Target: a GntR family transcriptional regulator from Lachnospiraceae.

Target sequence: MAVINYRDARPIYEQIADHYKQLILSGVMQEDEQMPSVRALAVELATNPNTIQKAYAELTREGFMYTVKGKGNFVAGNPNLMDRKKDELKNRLSEIRKEGAQLGIDMDALWAQTREDN

Starting nanobody, numbered sequentially along its chain: QVQLQESGGGLVQPGGSLRLSCAASGSTSGIVGMGWYRQDPGKGRELVALINTGGRTTYAGSVKGRFTISRDNAKNTVYLEMSSLKPEDTAVYYCNALVRTSGNIFLDFWGQGTQVTVSS

The predicted pose of the binder on its target:
Amino acid sequence: MAVINYRDARPIYEQIADHYKQLILSGVMQEDEQMPSVRALAVELATNPNTIQKAYAELTREGFMYTVKGKGNFVAGNPNLMDRKKDELKNRLSEIRKEGAQLGIDMDALWAQTREDN
Amino acid sequence: QVQLQESGGGLVQPGGSLRLSCAASGSTSGIVGMGWYRQDPGKGRELVALINTGGRTTYAGSVKGRFTISRDNAKNTVYLEMSSLKPEDTAVYYCNALVRTSGNIFLDFWGQGTQVTVSS
Repeated sequence: MAVINYRDARPIYEQIADHYKQLILSGVMQEDEQMPSVRALAVELATNPNTIQKAYAELTREGFMYTVKGKGNFVAGNPNLMDRKKDELKNRLSEIRKEGAQLGIDMDALWAQTREDN
Repeated sequence: QVQLQESGGGLVQPGGSLRLSCAASGSTSGIVGMGWYRQDPGKGRELVALINTGGRTTYAGSVKGRFTISRDNAKNTVYLEMSSLKPEDTAVYYCNALVRTSGNIFLDFWGQGTQVTVSS
């Protein structure tokens, strides 16, 4: 997994945040593990510390990270994180099914086609 | 430091098959995953397949069902079996290793790349 891809249209801070989000969701980084210091990561990635701070703010906002004053930043073990993500996915699927029904599309048949593509 | 040695690229006709290999050497104890990315000239690298040390795999949608990544448990070596190759699979394929370093900084190491060309 590349941390920064300069040909990617996303801002660099989003790429960094997405990198650590994937490490957390995959279980490579576990609850209460310490995130790299802002300065150490900025040096390693050859980027501005403010960019790392912005990435960490995004991770905190999404529930992936928490801060302990004077000690640093840590992986969040919020048991609702996965439930919240599941709820978001459920809502998006509900919206897609409503749209398809309004167009007269057999959404069960369409769903079956997505499994064949996998 | 981790060094990656790729092999197995080449020219193949559409519908053909290739097997890519990548051996990791050096300070390999921190490797948490290995895989393959590919890149067309003038474009960014895109994920093809990943395998972690626990054997879990991830594939790009465009290669699911055609490509298989595997790992040799006795060697720090990963393989990409590519079948039903299409002209759009033409690219330089790069081996990647994700290494966990101290302070939980995760670093990518890359091979030099191997050309895969699918052309009639």

All structures and binding outcomes here were predicted by computation, and none was checked by experiment.

## Round 1

G33A/R56K/T57K was a predicted gain for binding and became the reference. In CDR2, R56 had only grazed target S26, whereas K56 packed against it and hydrogen-bonded to the backbone of target L25. A33 in CDR1 brushed target V28, and position 57 stayed out of contact. Elsewhere, binder N52 gained a hydrogen bond to the target's S26 backbone, while binder N104 lost one to target Y20.

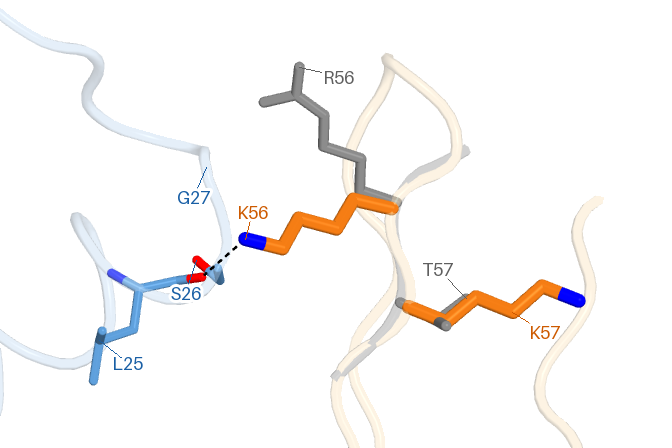
R56K/T57K near target L25, S26 and G27, with the old binder laid onto the new pose (old side chains gray, new ones orange, target residues blue). The close-ups each come from a single predicted structure, whose polar contacts are dashed; the description keeps to bonds found in a majority of the models.

## Round 2

R100S/G103E/I105Y seemed to leave predicted affinity far lower. In the reference CDR3, R100 had formed a salt bridge with target E33, and I105 had rested against target P36, A40 and E44. The variant could not be placed reliably, so the lost charge pair and the bulkier tyrosine were only possible causes.

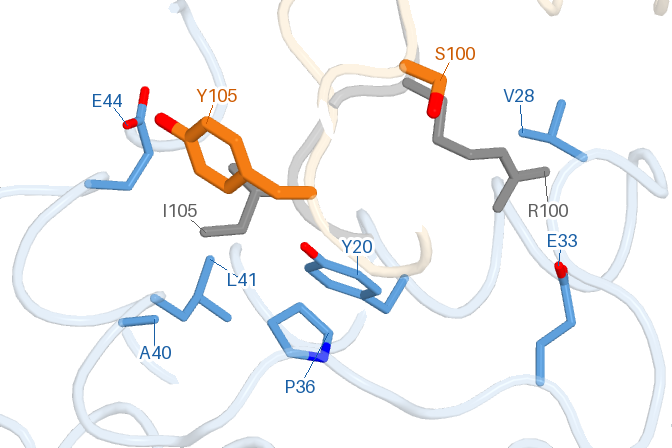
I105Y/R100S laid onto the earlier pose, with target Y20, V28, E33, P36, A40, L41 and E44.

## Round 3

Swapping in L98I/G103E/D108N gave a stronger binder in the prediction, and all three CDR3 substitutions were kept. D108 had skimmed the target's N-terminus, but N108 made a backbone-to-backbone hydrogen bond with target A2. I98 held target L23 but let go of V28, and E103 lay loosely by target P36 and A40. Binder N104 and F106 gained backbone hydrogen bonds to target Y20 and H19, respectively, suggesting a better-seated loop.

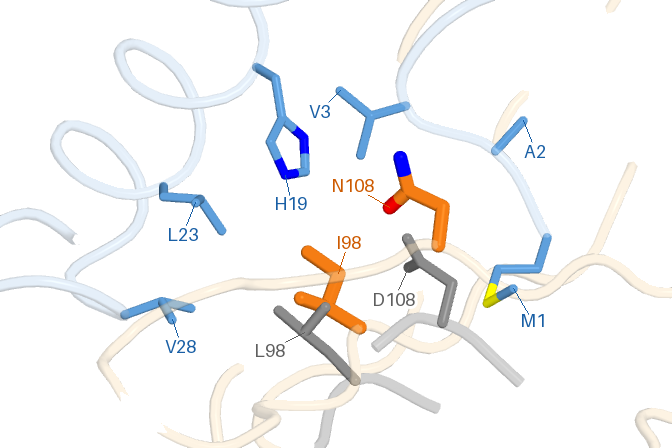
D108N/L98I with target M1, A2, V3, H19, L23 and V28.

## Round 4

As for I98V/I105T/F106W, the binder was predicted to bind far worse. These CDR3 positions had covered a largely nonpolar target surface, including L23, V28, M29, P36 and L41. No dependable pose emerged, but shrinking both isoleucines while enlarging the aromatic ring plausibly spoiled the fit.

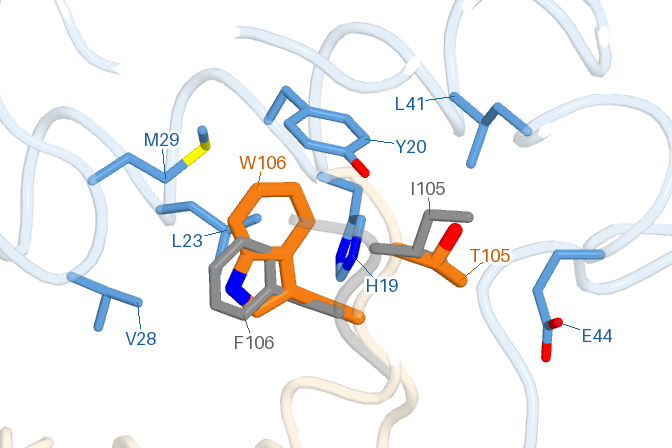
F106W/I105T laid onto the earlier pose, with target H19, Y20, L23, V28, M29, L41 and E44.

## Round 5

L50V was a large loss for computed binding. This CDR2 leucine had only brushed target Q22 and S26, and valine still brushed S26. Such faint contacts did not explain the size of the drop.

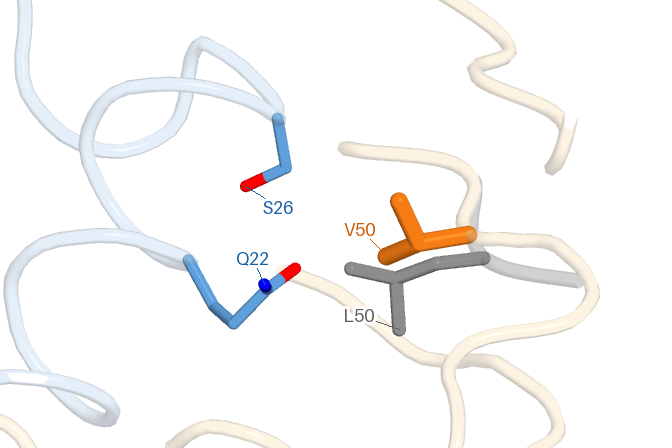
L50V beside target Q22 and S26.

## Round 6

I105L appeared to leave modelled affinity much lower. Isoleucine had nestled against target P36, A40, L41 and E44, but leucine kept only E44, and the pose shifted. Since the two are isomers, this patch probably depended on isoleucine's β-branched shape as well as its hydrophobicity.

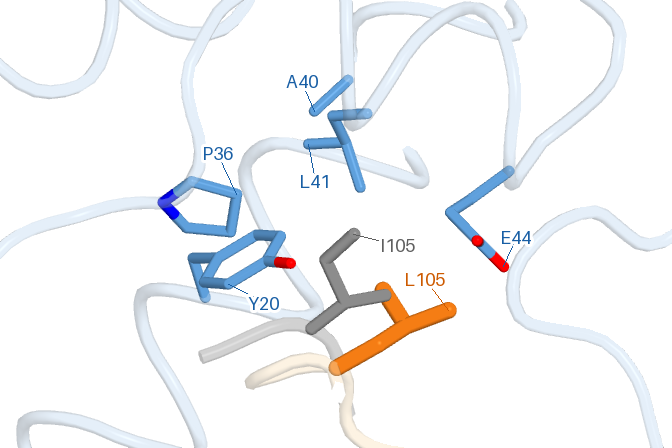
I105L with target Y20, P36, A40, L41 and E44.

## Round 7

Swapping in K56Y/F106W was predicted to make a far weaker binder. K56 had engaged target L25 and S26, and F106 had lain against target L23, V28 and M29. Either larger side chain may have crowded its site, although the variant's placement was too uncertain to tell.

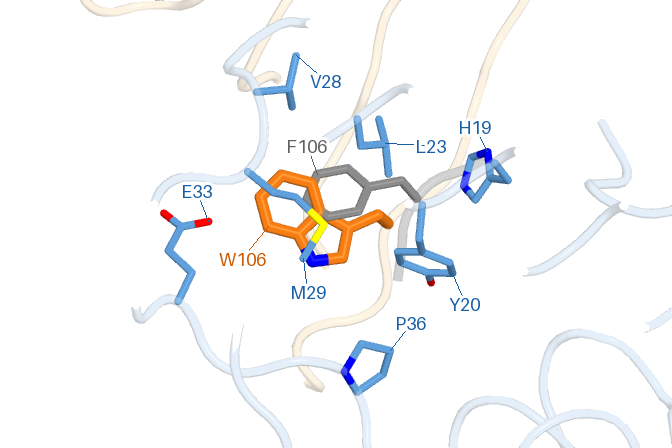
F106W among target H19, Y20, L23, V28, M29, E33 and P36.

## Round 8

With N104S, the binder was expected to bind about as well as before, and the reference kept N104. Serine preserved this CDR3 position's hydrogen bonds to target Y20 and Q34, while its packing moved from target M29 to M35 and P36. Either small, neutral polar residue apparently served.

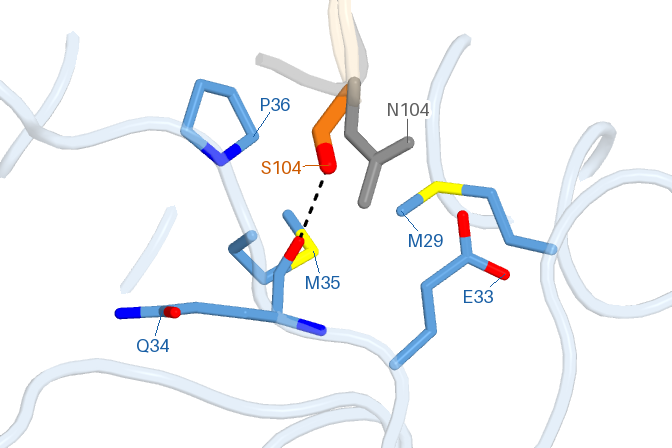
N104S with target M29, E33, Q34, M35 and P36.

## Round 9

E103S/L107H was a predicted loss for binding. In CDR3, L107 had packed against target M1, whereas H107 hydrogen-bonded to target E44. S103 stayed near target P36 but no longer reached A40. The new polar contact may not have repaid the lost packing, though neither substitution was tested alone.

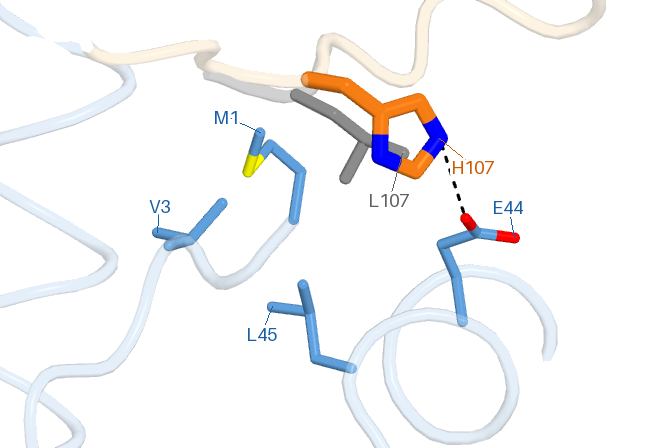
L107H with target M1, V3, E44 and L45.

## Round 10

G30S/T101L left computed affinity higher, and the pair entered the reference. T101 in CDR3 had made no lasting contact, but L101 packed against target E44, perhaps along the nonpolar stem of the glutamate. Binder N104 also picked up target P36. Position 30 in CDR1 stayed off the target, making leucine the likelier, though unproven, contributor.

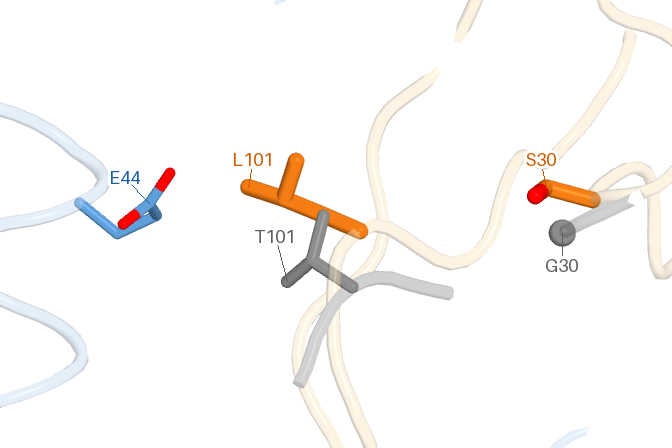
T101L/G30S with target E44.

## Round 11

Introducing L101V/N104D/N108H gave a much weaker predicted binder, with no trustworthy pose. In the reference, L101 had met target E44, N104 had hydrogen-bonded to target Y20 and Q34, and N108 to target H19. Aspartate adds a charge and lacks asparagine's side-chain donor, which offered one possible explanation.

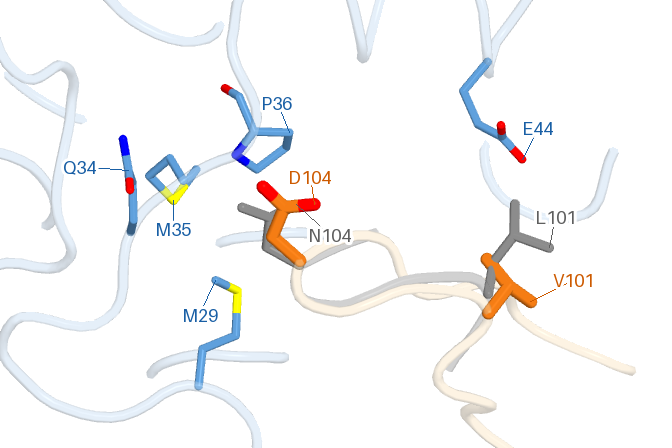
N104D/L101V with target M29, Q34, M35, P36 and E44.

## Round 12

As for F106W/F109W, the binder ended up binding far worse in the prediction, and its position was unresolved. F109 in CDR3 had made no stable contact, while F106 had sat against target L23, V28 and M29. Every variant carrying W106 had dropped sharply, suggesting too little room for an indole, although F106W never appeared alone.

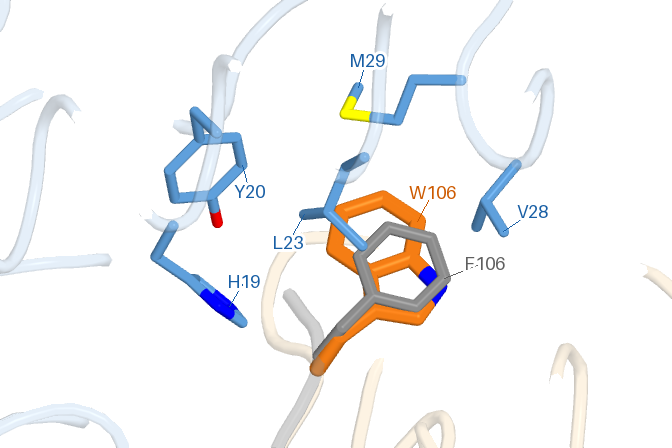
F106W laid onto the earlier pose, with target H19, Y20, L23, V28 and M29.

## Round 13

K56R was a loss for modelled binding. Arginine kept lysine's contacts with target L25 and S26 and added packing against G27, so the contacts did not account for the result. This reversal did isolate one substitution from round 1, supporting lysine at least in this background.

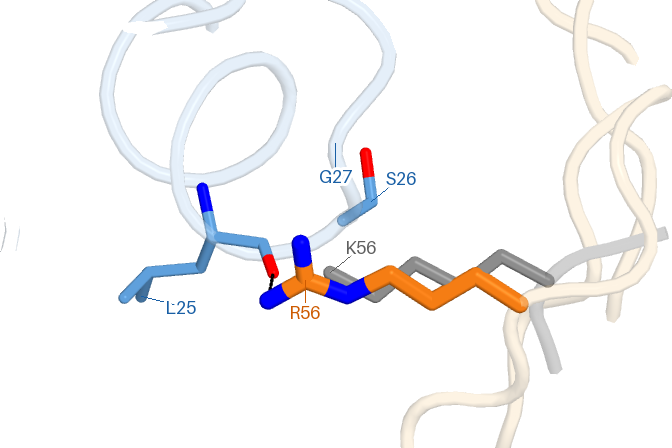
K56R beside target L25, S26 and G27.

## Round 14

T58R seemed to leave predicted affinity far lower. This CDR2 threonine had lightly touched target L25 and S26. Arginine hydrogen-bonded to target Q22 and leaned on L25, but binder K56 lost its hydrogen bond to the L25 backbone. The long side chain may have made its contacts at its neighbor's expense.

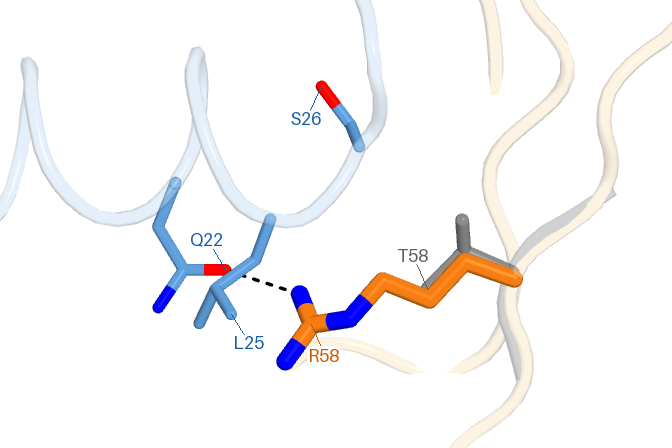
T58R with target Q22, L25 and S26, the old binder laid onto the new pose.

## Round 15

Swapping in S102P produced a stronger predicted binder and a new reference. Neither residue made steady contact with the target. Further along CDR3, however, I105 gained packing with target A40, F106 gained a backbone hydrogen bond to target Y20, and N104 traded target P36 for M29. Proline restricts the backbone and may have held the loop in a favorable shape.

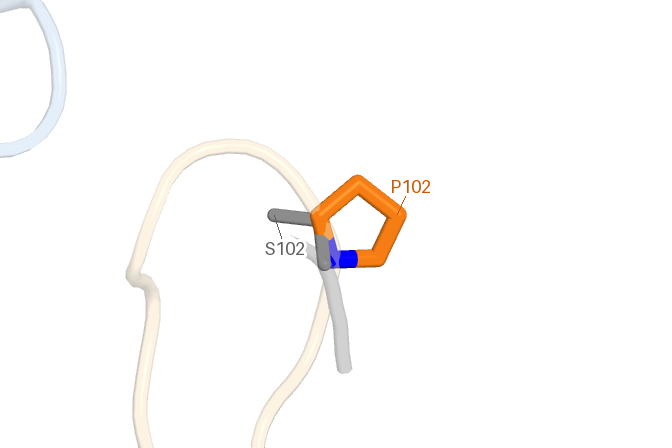
S102P, the old binder laid onto the new pose, with no target residue close enough to draw.

## Round 16

With L101K/F106A/L107W, the binder was computed to bind far worse. F106 had covered target Y20, L23, V28 and M29, but alanine reached only L23, and the backbone hydrogen bonds at this position disappeared. K101 formed a salt bridge with target E44, and position 107 exchanged target A2 for M1 and E44. These additions apparently could not make up for the missing ring.

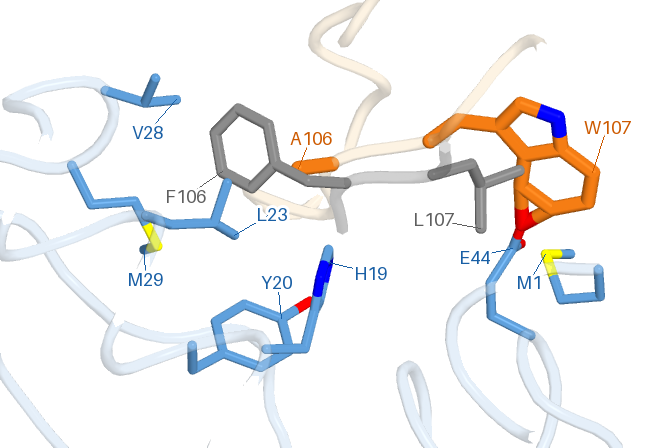
F106A/L107W with target M1, H19, Y20, L23, V28, M29 and E44.

## Round 17

E103G/N108D, which restored two starting residues, was a predicted loss for binding. Position 108 gave up its backbone hydrogen bond with target A2, while position 103 remained marginal. Binder L101 also lost target E44, and binder F106 lost its hydrogen bond to target Y20, suggesting that CDR3 had loosened more widely.

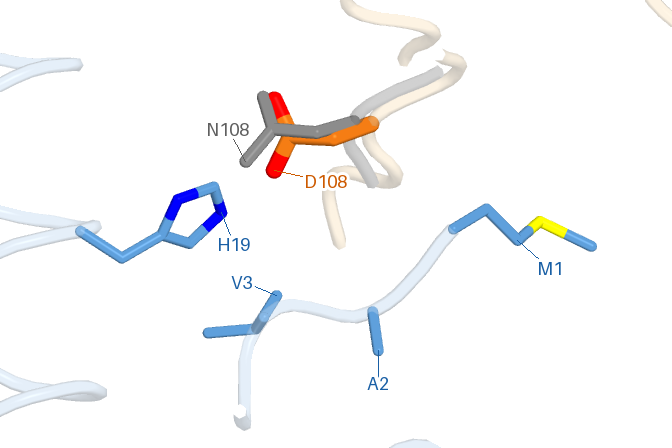
N108D with target M1, A2, V3 and H19.

## Round 18

L50N/F106R/L107R left expected affinity much lower. R106 and R107 formed salt bridges with target E33 and E44, respectively, and N50 made only glancing contacts. However, position 106 lost its backbone hydrogen bonds and its packing with target Y20 and V28, and binder I98 came off target L23. Charge pairing seemed a poor replacement for the nonpolar fit.

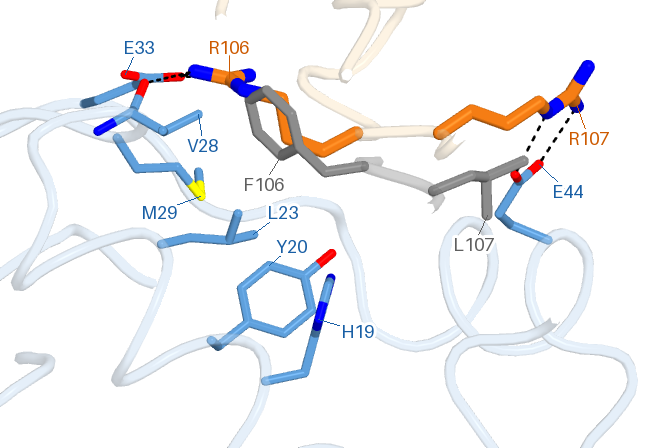
F106R/L107R with target H19, Y20, L23, V28, M29, E33 and E44.

## Round 19

Introducing N52D/L101V was predicted to leave a far weaker binder. N52 in CDR2 had hydrogen-bonded to the backbone of target S26, whereas D52 made no lasting contact, perhaps because its side chain could not donate that bond. The shorter V101 only grazed target E44. Binder N104 and F106 also lost their backbone hydrogen bonds to target Y20.

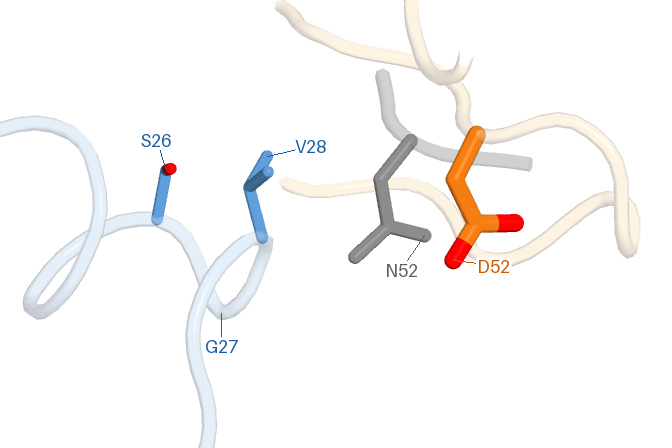
N52D near target S26, G27 and V28.

## The resulting design

The best design was the reference from round 15, carrying G30S/G33A/R56K/T57K/L98I/T101L/S102P/G103E/D108N. It was predicted to bind far better than the starting nanobody, with a confidently modelled interface.

Final sequence: QVQLQESGGGLVQPGGSLRLSCAASGSTSSIVAMGWYRQDPGKGRELVALINTGGKKTYAGSVKGRFTISRDNAKNTVYLEMSSLKPEDTAVYYCNAIVRLPENIFLNFWGQGTQVTVSS

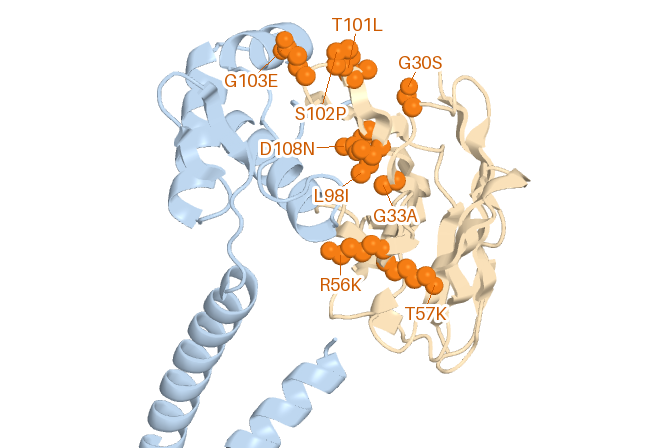
The whole final complex, with the target pale blue, the binder pale orange and the side chains that differ from the start as orange spheres.

## What the predictions favored

The predictions favored a closely fitted hydrophobic CDR3. Phenylalanine at 106 covered target Y20, L23, V28 and M29, and isoleucine at 105 covered target P36, A40, L41 and E44. Aliphatic I98, L101 and L107 added packing around them. Position 104 suited a small, neutral polar residue, either asparagine or serine, and proline at 102 helped without steady contact of its own. Binder N108 and framework W110 held the target's N-terminus through hydrogen bonds to its backbone.

In CDR2, the favored arrangement was N52, K56 and T58 around target S26, with leucine retained at 50.

The clearest substitutions to avoid were I105L, L50V, T58R and, less severely, K56R, each of which lowered predicted binding alone. Replacing F106, placing aspartate at 52 or 104, and shortening L101 to valine also looked unfavorable, though these were seen only in combinations. New salt bridges to target E33 or E44 did not rescue variants that had given up the central phenylalanine.